A lysine on one helix of the target, a cytidyltransferase-like domain-containing protein from an Opitutae bacterium, lies at the heart of the starting interface. It offers a binder both a hydrocarbon stem to lean on and a positive tip to pair with. All structures and changes in binding described here come from computer prediction, not from the lab.

Target sequence: MKTTNRFPVSSTNYSLDHALKARSLAKAKGEKFVLTNGCFDILHAGHALALKESSQKGDVLWVGINSDQSIKNIKGSGRPIMSESYRAYLLASLVSVSGVFIFHKDNISEEIAVLSPDVYVKSSDYTLDTLDSKERMSLEKVGAVIEFVEMVDGLSTSSIIDKISQNTSI

The starting binder, an 82-residue minibinder: HLTPEERREREREDLQLIIAGLEKELEQYAEAAAAEDDDDEDDDPDDPDSPAGKARDRRRKARAVRRFLKSIRRELAELERQ

Backbone model:
Amino acid sequence: MKTTNRFPVSSTNYSLDHALKARSLAKAKGEKFVLTNGCFDILHAGHALALKESSQKGDVLWVGINSDQSIKNIKGSGRPIMSESYRAYLLASLVSVSGVFIFHKDNISEEIAVLSPDVYVKSSDYTLDTLDSKERMSLEKVGAVIEFVEMVDGLSTSSIIDKISQNTSI
Amino acid sequence: HLTPEERREREREDLQLIIAGLEKELEQYAEAAAAEDDDDEDDDPDDPDSPAGKARDRRRKARAVRRFLKSIRRELAELERQ
Repeated sequence: MKTTNRFPVSSTNYSLDHALKARSLAKAKGEKFVLTNGCFDILHAGHALALKESSQKGDVLWVGINSDQSIKNIKGSGRPIMSESYRAYLLASLVSVSGVFIFHKDNISEEIAVLSPDVYVKSSDYTLDTLDSKERMSLEKVGAVIEFVEMVDGLSTSSIIDKISQNTSI
Repeated sequence: HLTPEERREREREDLQLIIAGLEKELEQYAEAAAAEDDDDEDDDPDDPDSPAGKARDRRRKARAVRRFLKSIRRELAELERQ
């Protein structure tokens, strides 16, 4: 079923330029700028909890999300389930999230270099040694503090898709 | 919840803070450039840790800040015409 496009925002509303403006304002106000990133394909409670905890590590939290094409390159043609503009809109609606931008490569190293975050947050599935090497180099160059947040067991986009698939076989 | 006029005034104040911060950053880059010593003849500008590499990086950053400052000033001017 097709509907008219009444959605109030597009992918261009979630640009790196918007993040840079917010970063510059945070610096001028002496506020701590927190950056994290991910796909956030099907937003779930585990995402919301992790983002709340990330926001508590500073004063403003910005989230970089992979473009649709970046996700297809990484996860294959069956992903993303939700388009980048919808994923960004949902994240920007969370009270813990100050803003969202879309990035187009398979890592966020260039955006880290531009934004110079005070704190960068990754899930605790990662260690300093398992971070993307370009991202780690950018974080070290700008002097960002790297923090890790716990994952919620049993909550994932994949587990949601699996459960839906099992139920729709009725 | 802010009225449209209150949102506009808040945005103006934010843009002015950004401008002031960027102007200070440019002043710091200018001070660093004035203190440069250009006598290092074997300096490799492609080495980011060398004096020439650091000077090149500083000039690149200053150019980026100038472009950004120009765009923010334009944004403020446009806001004031509304």

On the binder's first helix, D14 and L17 rest against target L25, I18 lies across target K21, S24 and L25, and E25 pairs with target K27. On its second helix, F68 covers target L20 and K21, while E75 forms a salt bridge with K21, the central lysine. Each mutant is made from the best design so far, called the parent, and mutations always refer to the binder.

The predicted affinity of the D49Q mutant comes out about even with the parent's. Neither the aspartate nor the glutamine at this loop position holds a steady contact with the target, so removing the charge seems to matter little.

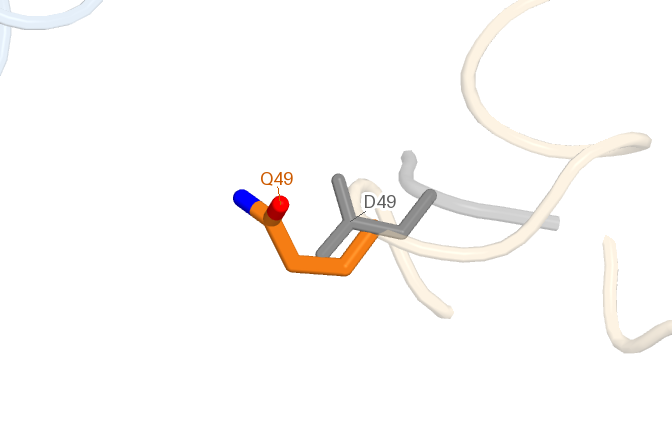
D49Q, with no target residue near enough to draw; close-ups show the old side chain in gray, the new one in orange and target residues in blue. Here and below, any dashes link polar atoms that lie close in one sampled model; the description keeps to bonds found in a majority of the models.

Judged against the parent, I18W with F68Y and E75W confers greatly diminished predicted binding. The binder adopts a different pose and all three positions leave target K21. W18 moves to target S109, E110, K134 and M137, Y68 to L16, E110, E111 and V114, and W75 to A113, S138 and K141. The added bulk may not fit the original site, though no one mutation can be blamed.

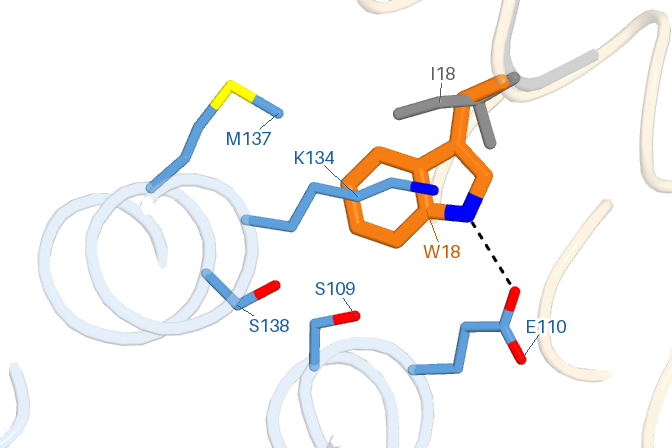
I18W with target S109, E110, K134, M137 and S138, the old binder laid onto the new pose.

Consider F68V. Relative to the parent, predicted affinity is raised. The valine keeps the ring's contacts with target L20 and K21 and adds D17. The pose shifts: binder I18 leaves target S24, but binder D14 gains a salt bridge to target K29, L17 reaches A28 and L22 meets S24. A compact hydrophobic group probably lets both helices settle more comfortably. This mutant becomes the parent.

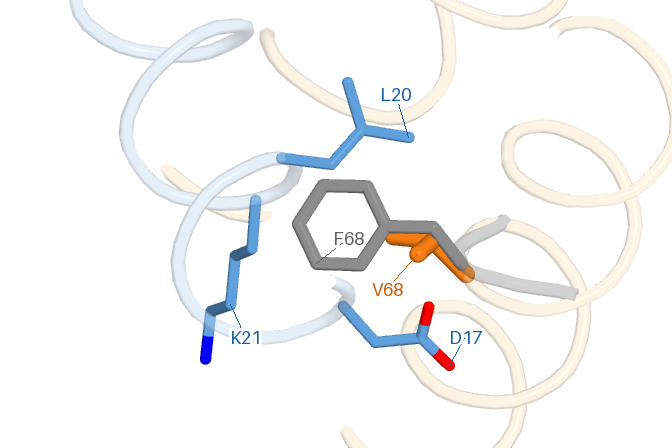
F68V with target D17, L20 and K21, the old binder laid onto the new pose.

The modelled affinity of the L22R, K61R and V65L mutant comes out far behind the parent's. R61 hydrogen-bonds much as the lysine does, adding the backbone of target A113, and L65 makes fuller contact with target L20. R22 hydrogen-bonds to target S24 but brings a positive charge near K27. That repulsion may contribute, as may the loss of binder L17's contact with target A28 and I18's with K21.

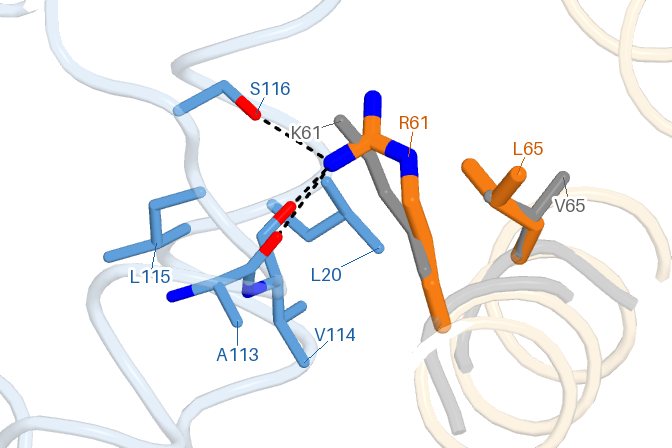
K61R and V65L with target L20, A113, V114 and S116.

Judged against the parent, I72Q confers essentially no change in predicted binding. Like the isoleucine, the glutamine lies against target K21, and it adds a hydrogen bond there. This second-helix position appears to accept either chemistry, and the parent keeps I72.

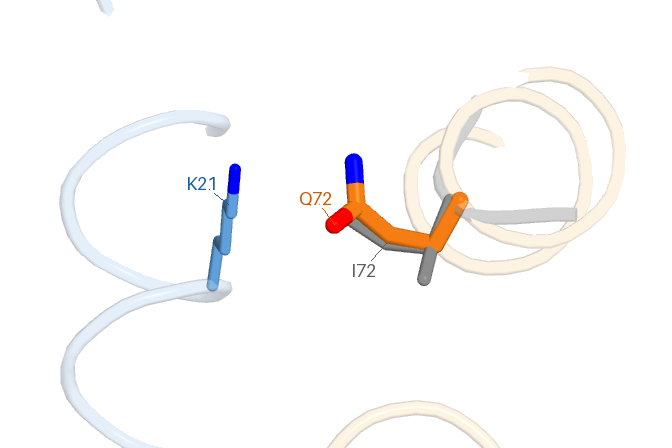
I72Q beside target K21.

Consider L22A, K61D and V68Y together. Predicted affinity falls far below the parent's. A22 no longer reaches target S24, and D61 gives up the lysine's hydrogen bonds to target V114 and S116. Y68 touches target L20 and S24 but not D17 or K21. The pose shifts and binder D14 loses target K29. A ring at 68 may be undoing the benefit of valine, but the other mutations could also be responsible.

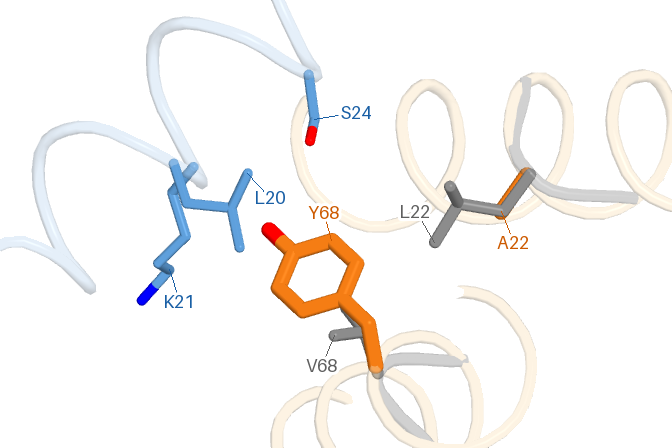
V68Y and L22A with target L20, K21 and S24, the old binder laid onto the new pose.

The computed affinity of the I18L mutant comes out far behind the parent's. Leucine still touches target K21 and L25 and even adds S24, while binder R67 loses its packing against target D17. These small changes hardly explain so large a drop. Since the two side chains are isomers, shape is the likely issue, with isoleucine's branch near the backbone fitting better.

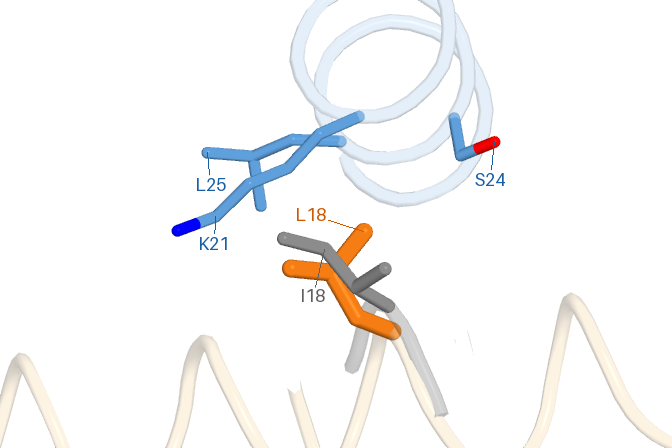
I18L with target K21, S24 and L25.

Judged against the parent, L17I with I18L and R60M confers much weaker predicted binding. I17 loses target L25 and only grazes A28, and L18 again lies on target K21, S24 and L25. M60 stays against target E110 and V114 but cannot form the arginine's salt bridge. Because I18L is so costly alone, this mutant says little about the other two mutations.

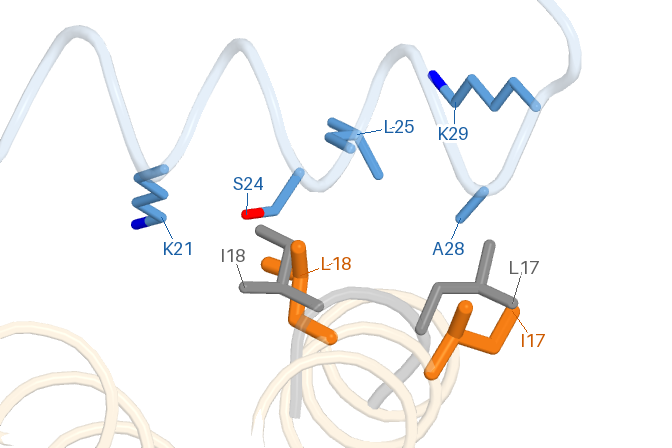
I18L and L17I with target K21, S24, L25, A28 and K29.

Consider D14M. Relative to the parent, expected affinity is sharply lowered. Methionine preserves the contact with target L25 but has no charge to pair with K29. Farther off, binder K61 loses its hydrogen bond to the target V114 backbone and R67 its packing on target D17. The salt bridge plausibly anchors this end of the first helix.

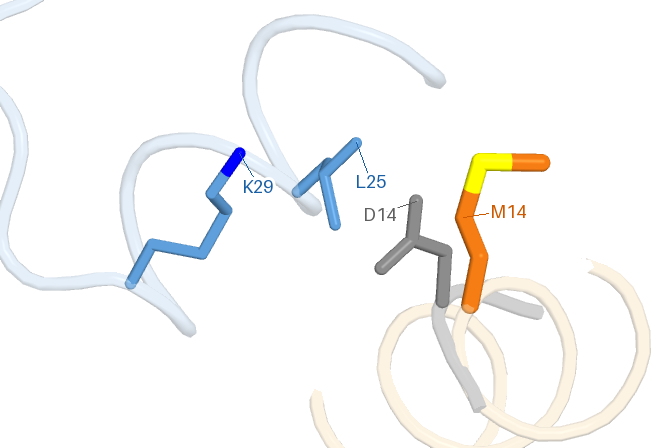
D14M with target L25 and K29.

The predicted affinity of the E41A, K61V and V68H mutant comes out behind the parent's. Position 41 has no steady target contact either way, and V61 loses the lysine's reach to target V114 and S116. H68 keeps target L20 but trades D17 and K21 for a hydrogen bond to S24. Binder D14 also parts from target K29, and P48 from M137 and K141. The mutations at 61 and 68 are the likelier causes.

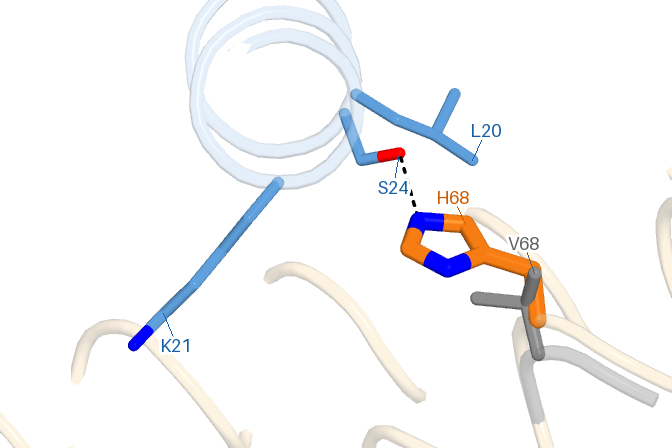
V68H with target L20, K21 and S24, the old binder laid onto the new pose.

Judged against the parent, D57R confers no appreciable change in modelled binding. On the second helix, a salt bridge with target K141 gives way to an arginine lying against that lysine, like charge beside like. Binder R60 also loses its bridge to target E110. Neither pairing seems essential, and the mutation is not kept.

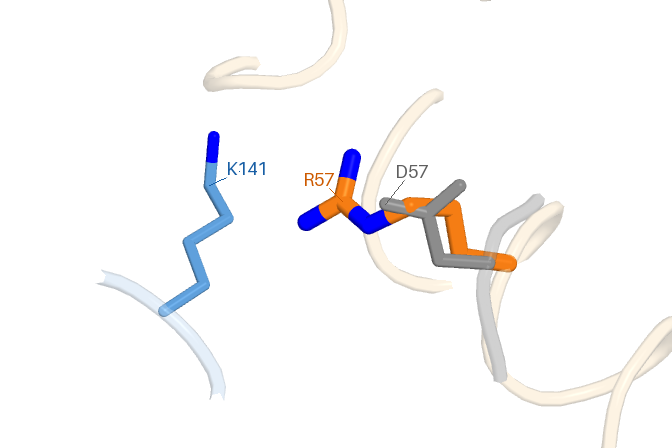
D57R beside target K141.

Consider P48Q. Relative to the parent, predicted affinity is neither raised nor lowered. The glutamine keeps this loop's contact with target M137 and its backbone hydrogen bond to K141, and it adds packing on K134 and a hydrogen bond to S138. The extra contacts bring no evident gain, so proline stays.

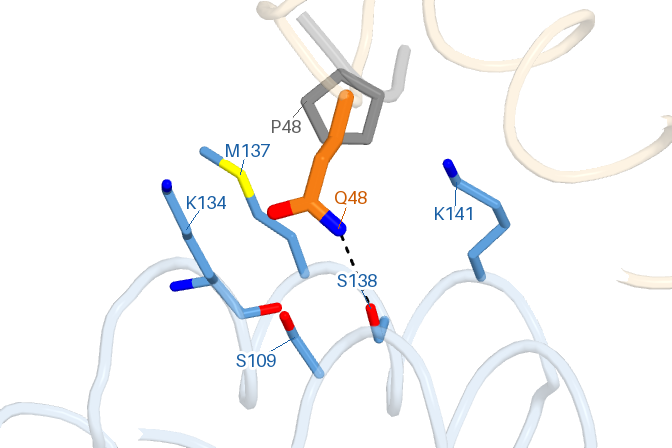
P48Q with target K134, M137, S138 and K141.

The computed affinity of the L15Y, R60Q and E75M mutant comes out far behind the parent's. Y15 presses on target K21, which the leucine only brushes. M75 replaces the salt bridge to that lysine with packing on it and on target D17, and Q60 lets go of target E110 and V114. The pose shifts, separating binder D14 from target K29 and I18 from K21. Crowding the central lysine may be to blame, though the mutations cannot be told apart.

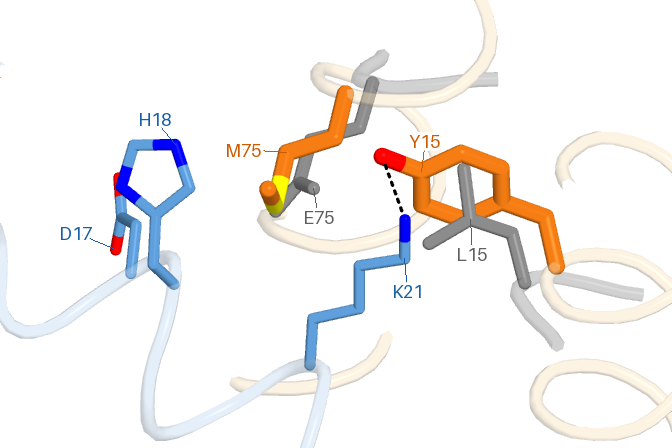
E75M and L15Y with target D17, H18 and K21, the old binder laid onto the new pose.

Judged against the parent, R10Y leaves predicted binding about the same. Neither residue at this first-helix position engages the target steadily, which probably explains the indifference. R10 is retained.

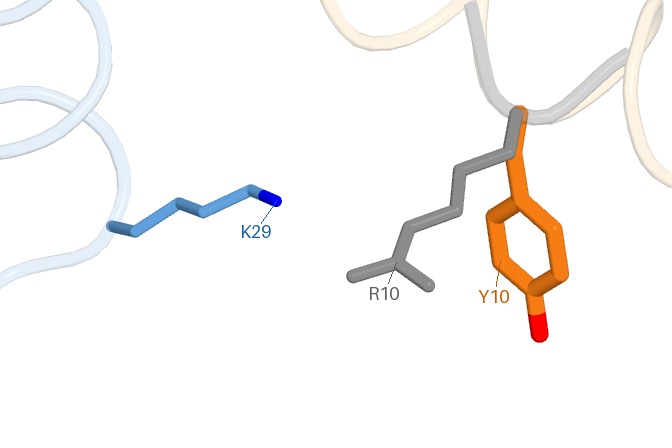
R10Y with target K29.

Consider D49E. Expected affinity stays level with the parent's. The aspartate now skims target M137 and K141, and the longer glutamate settles against M137. As with glutamine earlier, this loop position appears permissive, and the parent is unchanged.

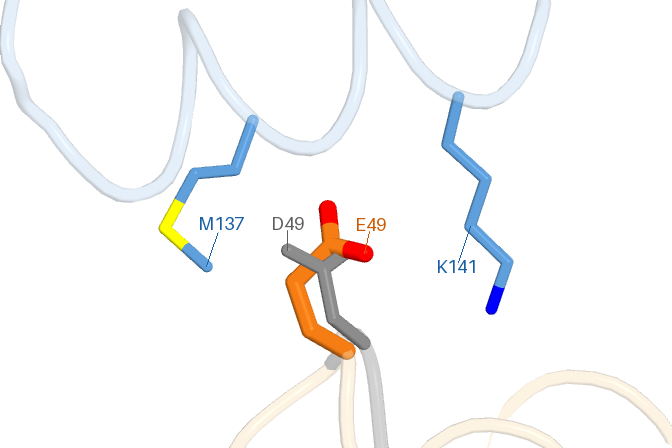
D49E with target M137 and K141.

The predicted affinity of the R60I mutant comes out about even with the parent's. Isoleucine loses the salt bridge to target E110 and makes only glancing contact with E110 and V114. Binder R56 picks up the pairing with E110, though near the positive target K105, and may be compensating. R60 stays, but its loss alone is unlikely to explain the earlier drops involving this position.

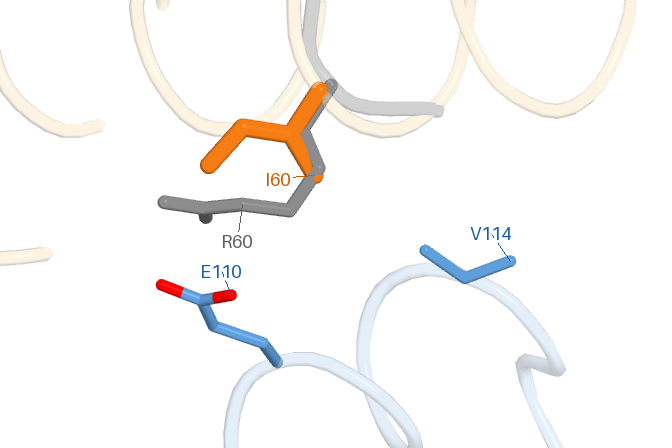
R60I with target E110 and V114.

Judged against the parent, K54E with D57M and V65K confers improved predicted binding. E54, like the lysine it replaces, scarcely meets target K141. M57 exchanges the salt bridge with K141 for packing on target A113, and K65 lies against target L20, which the valine only grazes. Binder K61 also moves onto A113, losing its hydrogen bonds to target V114 and S116. Long side chains covering these nonpolar spots may account for the gain, but no mutation is isolated. All three pass into the new parent.

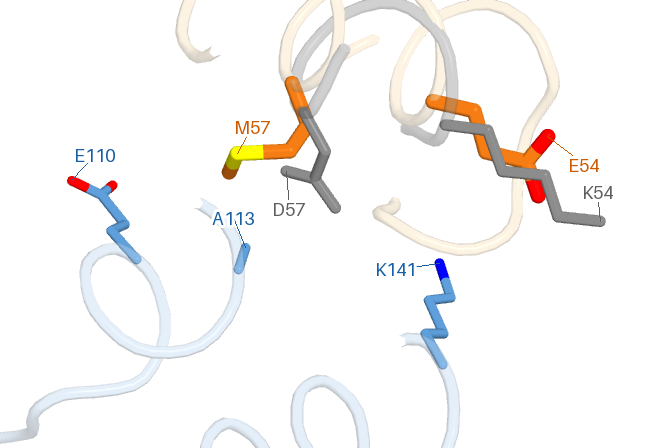
D57M and K54E with target E110, A113 and K141.

Consider V68G. Relative to the parent, predicted affinity is greatly lowered. With no side chain, position 68 loses target D17, L20 and K21, and a new contact between binder A64 and target V114 does not make up for it. Glycine probably leaves a gap and may also loosen the helix. Valine stays.

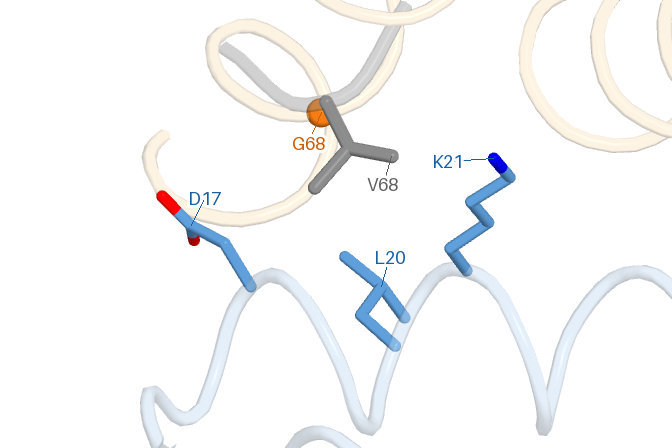
V68G with target D17, L20 and K21.

The best design overall carries K54E, D57M, V65K and F68V. It is predicted to bind far better than the starting design, and its modelled interface is confident.

Final sequence: HLTPEERREREREDLQLIIAGLEKELEQYAEAAAAEDDDDEDDDPDDPDSPAGEARMRRRKARAKRRVLKSIRRELAELERQ

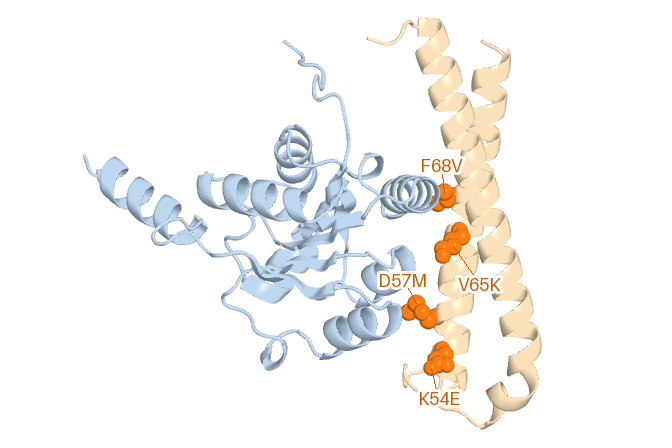
The whole final complex, with the target in pale blue, the binder in pale orange and side chains that differ from the start as orange spheres.

The predictions favor a binder that fits closely along the target helix running from D17 to K29. The clearest preferences are for valine at binder position 68 against target D17, L20 and K21, isoleucine at 18 against K21 and L25, and aspartate at 14 to pair with K29. In the best design, binder L17 and L22 extend the packing, while E25, R67 and E75 pair with target K27, D17 and K21, though none of these is mutated alone. Binder M57 and K61 near target A113 and K65 on L20 are favored as a set. Positions 10, 48, 49, 60 and 72 tolerate the single mutations tried, and added contacts there bring no predicted benefit. The predictions argue against a ring or glycine at 68, leucine at 18, trading the charge at 14 for a hydrophobic group, and several bulky side chains at once around target K21.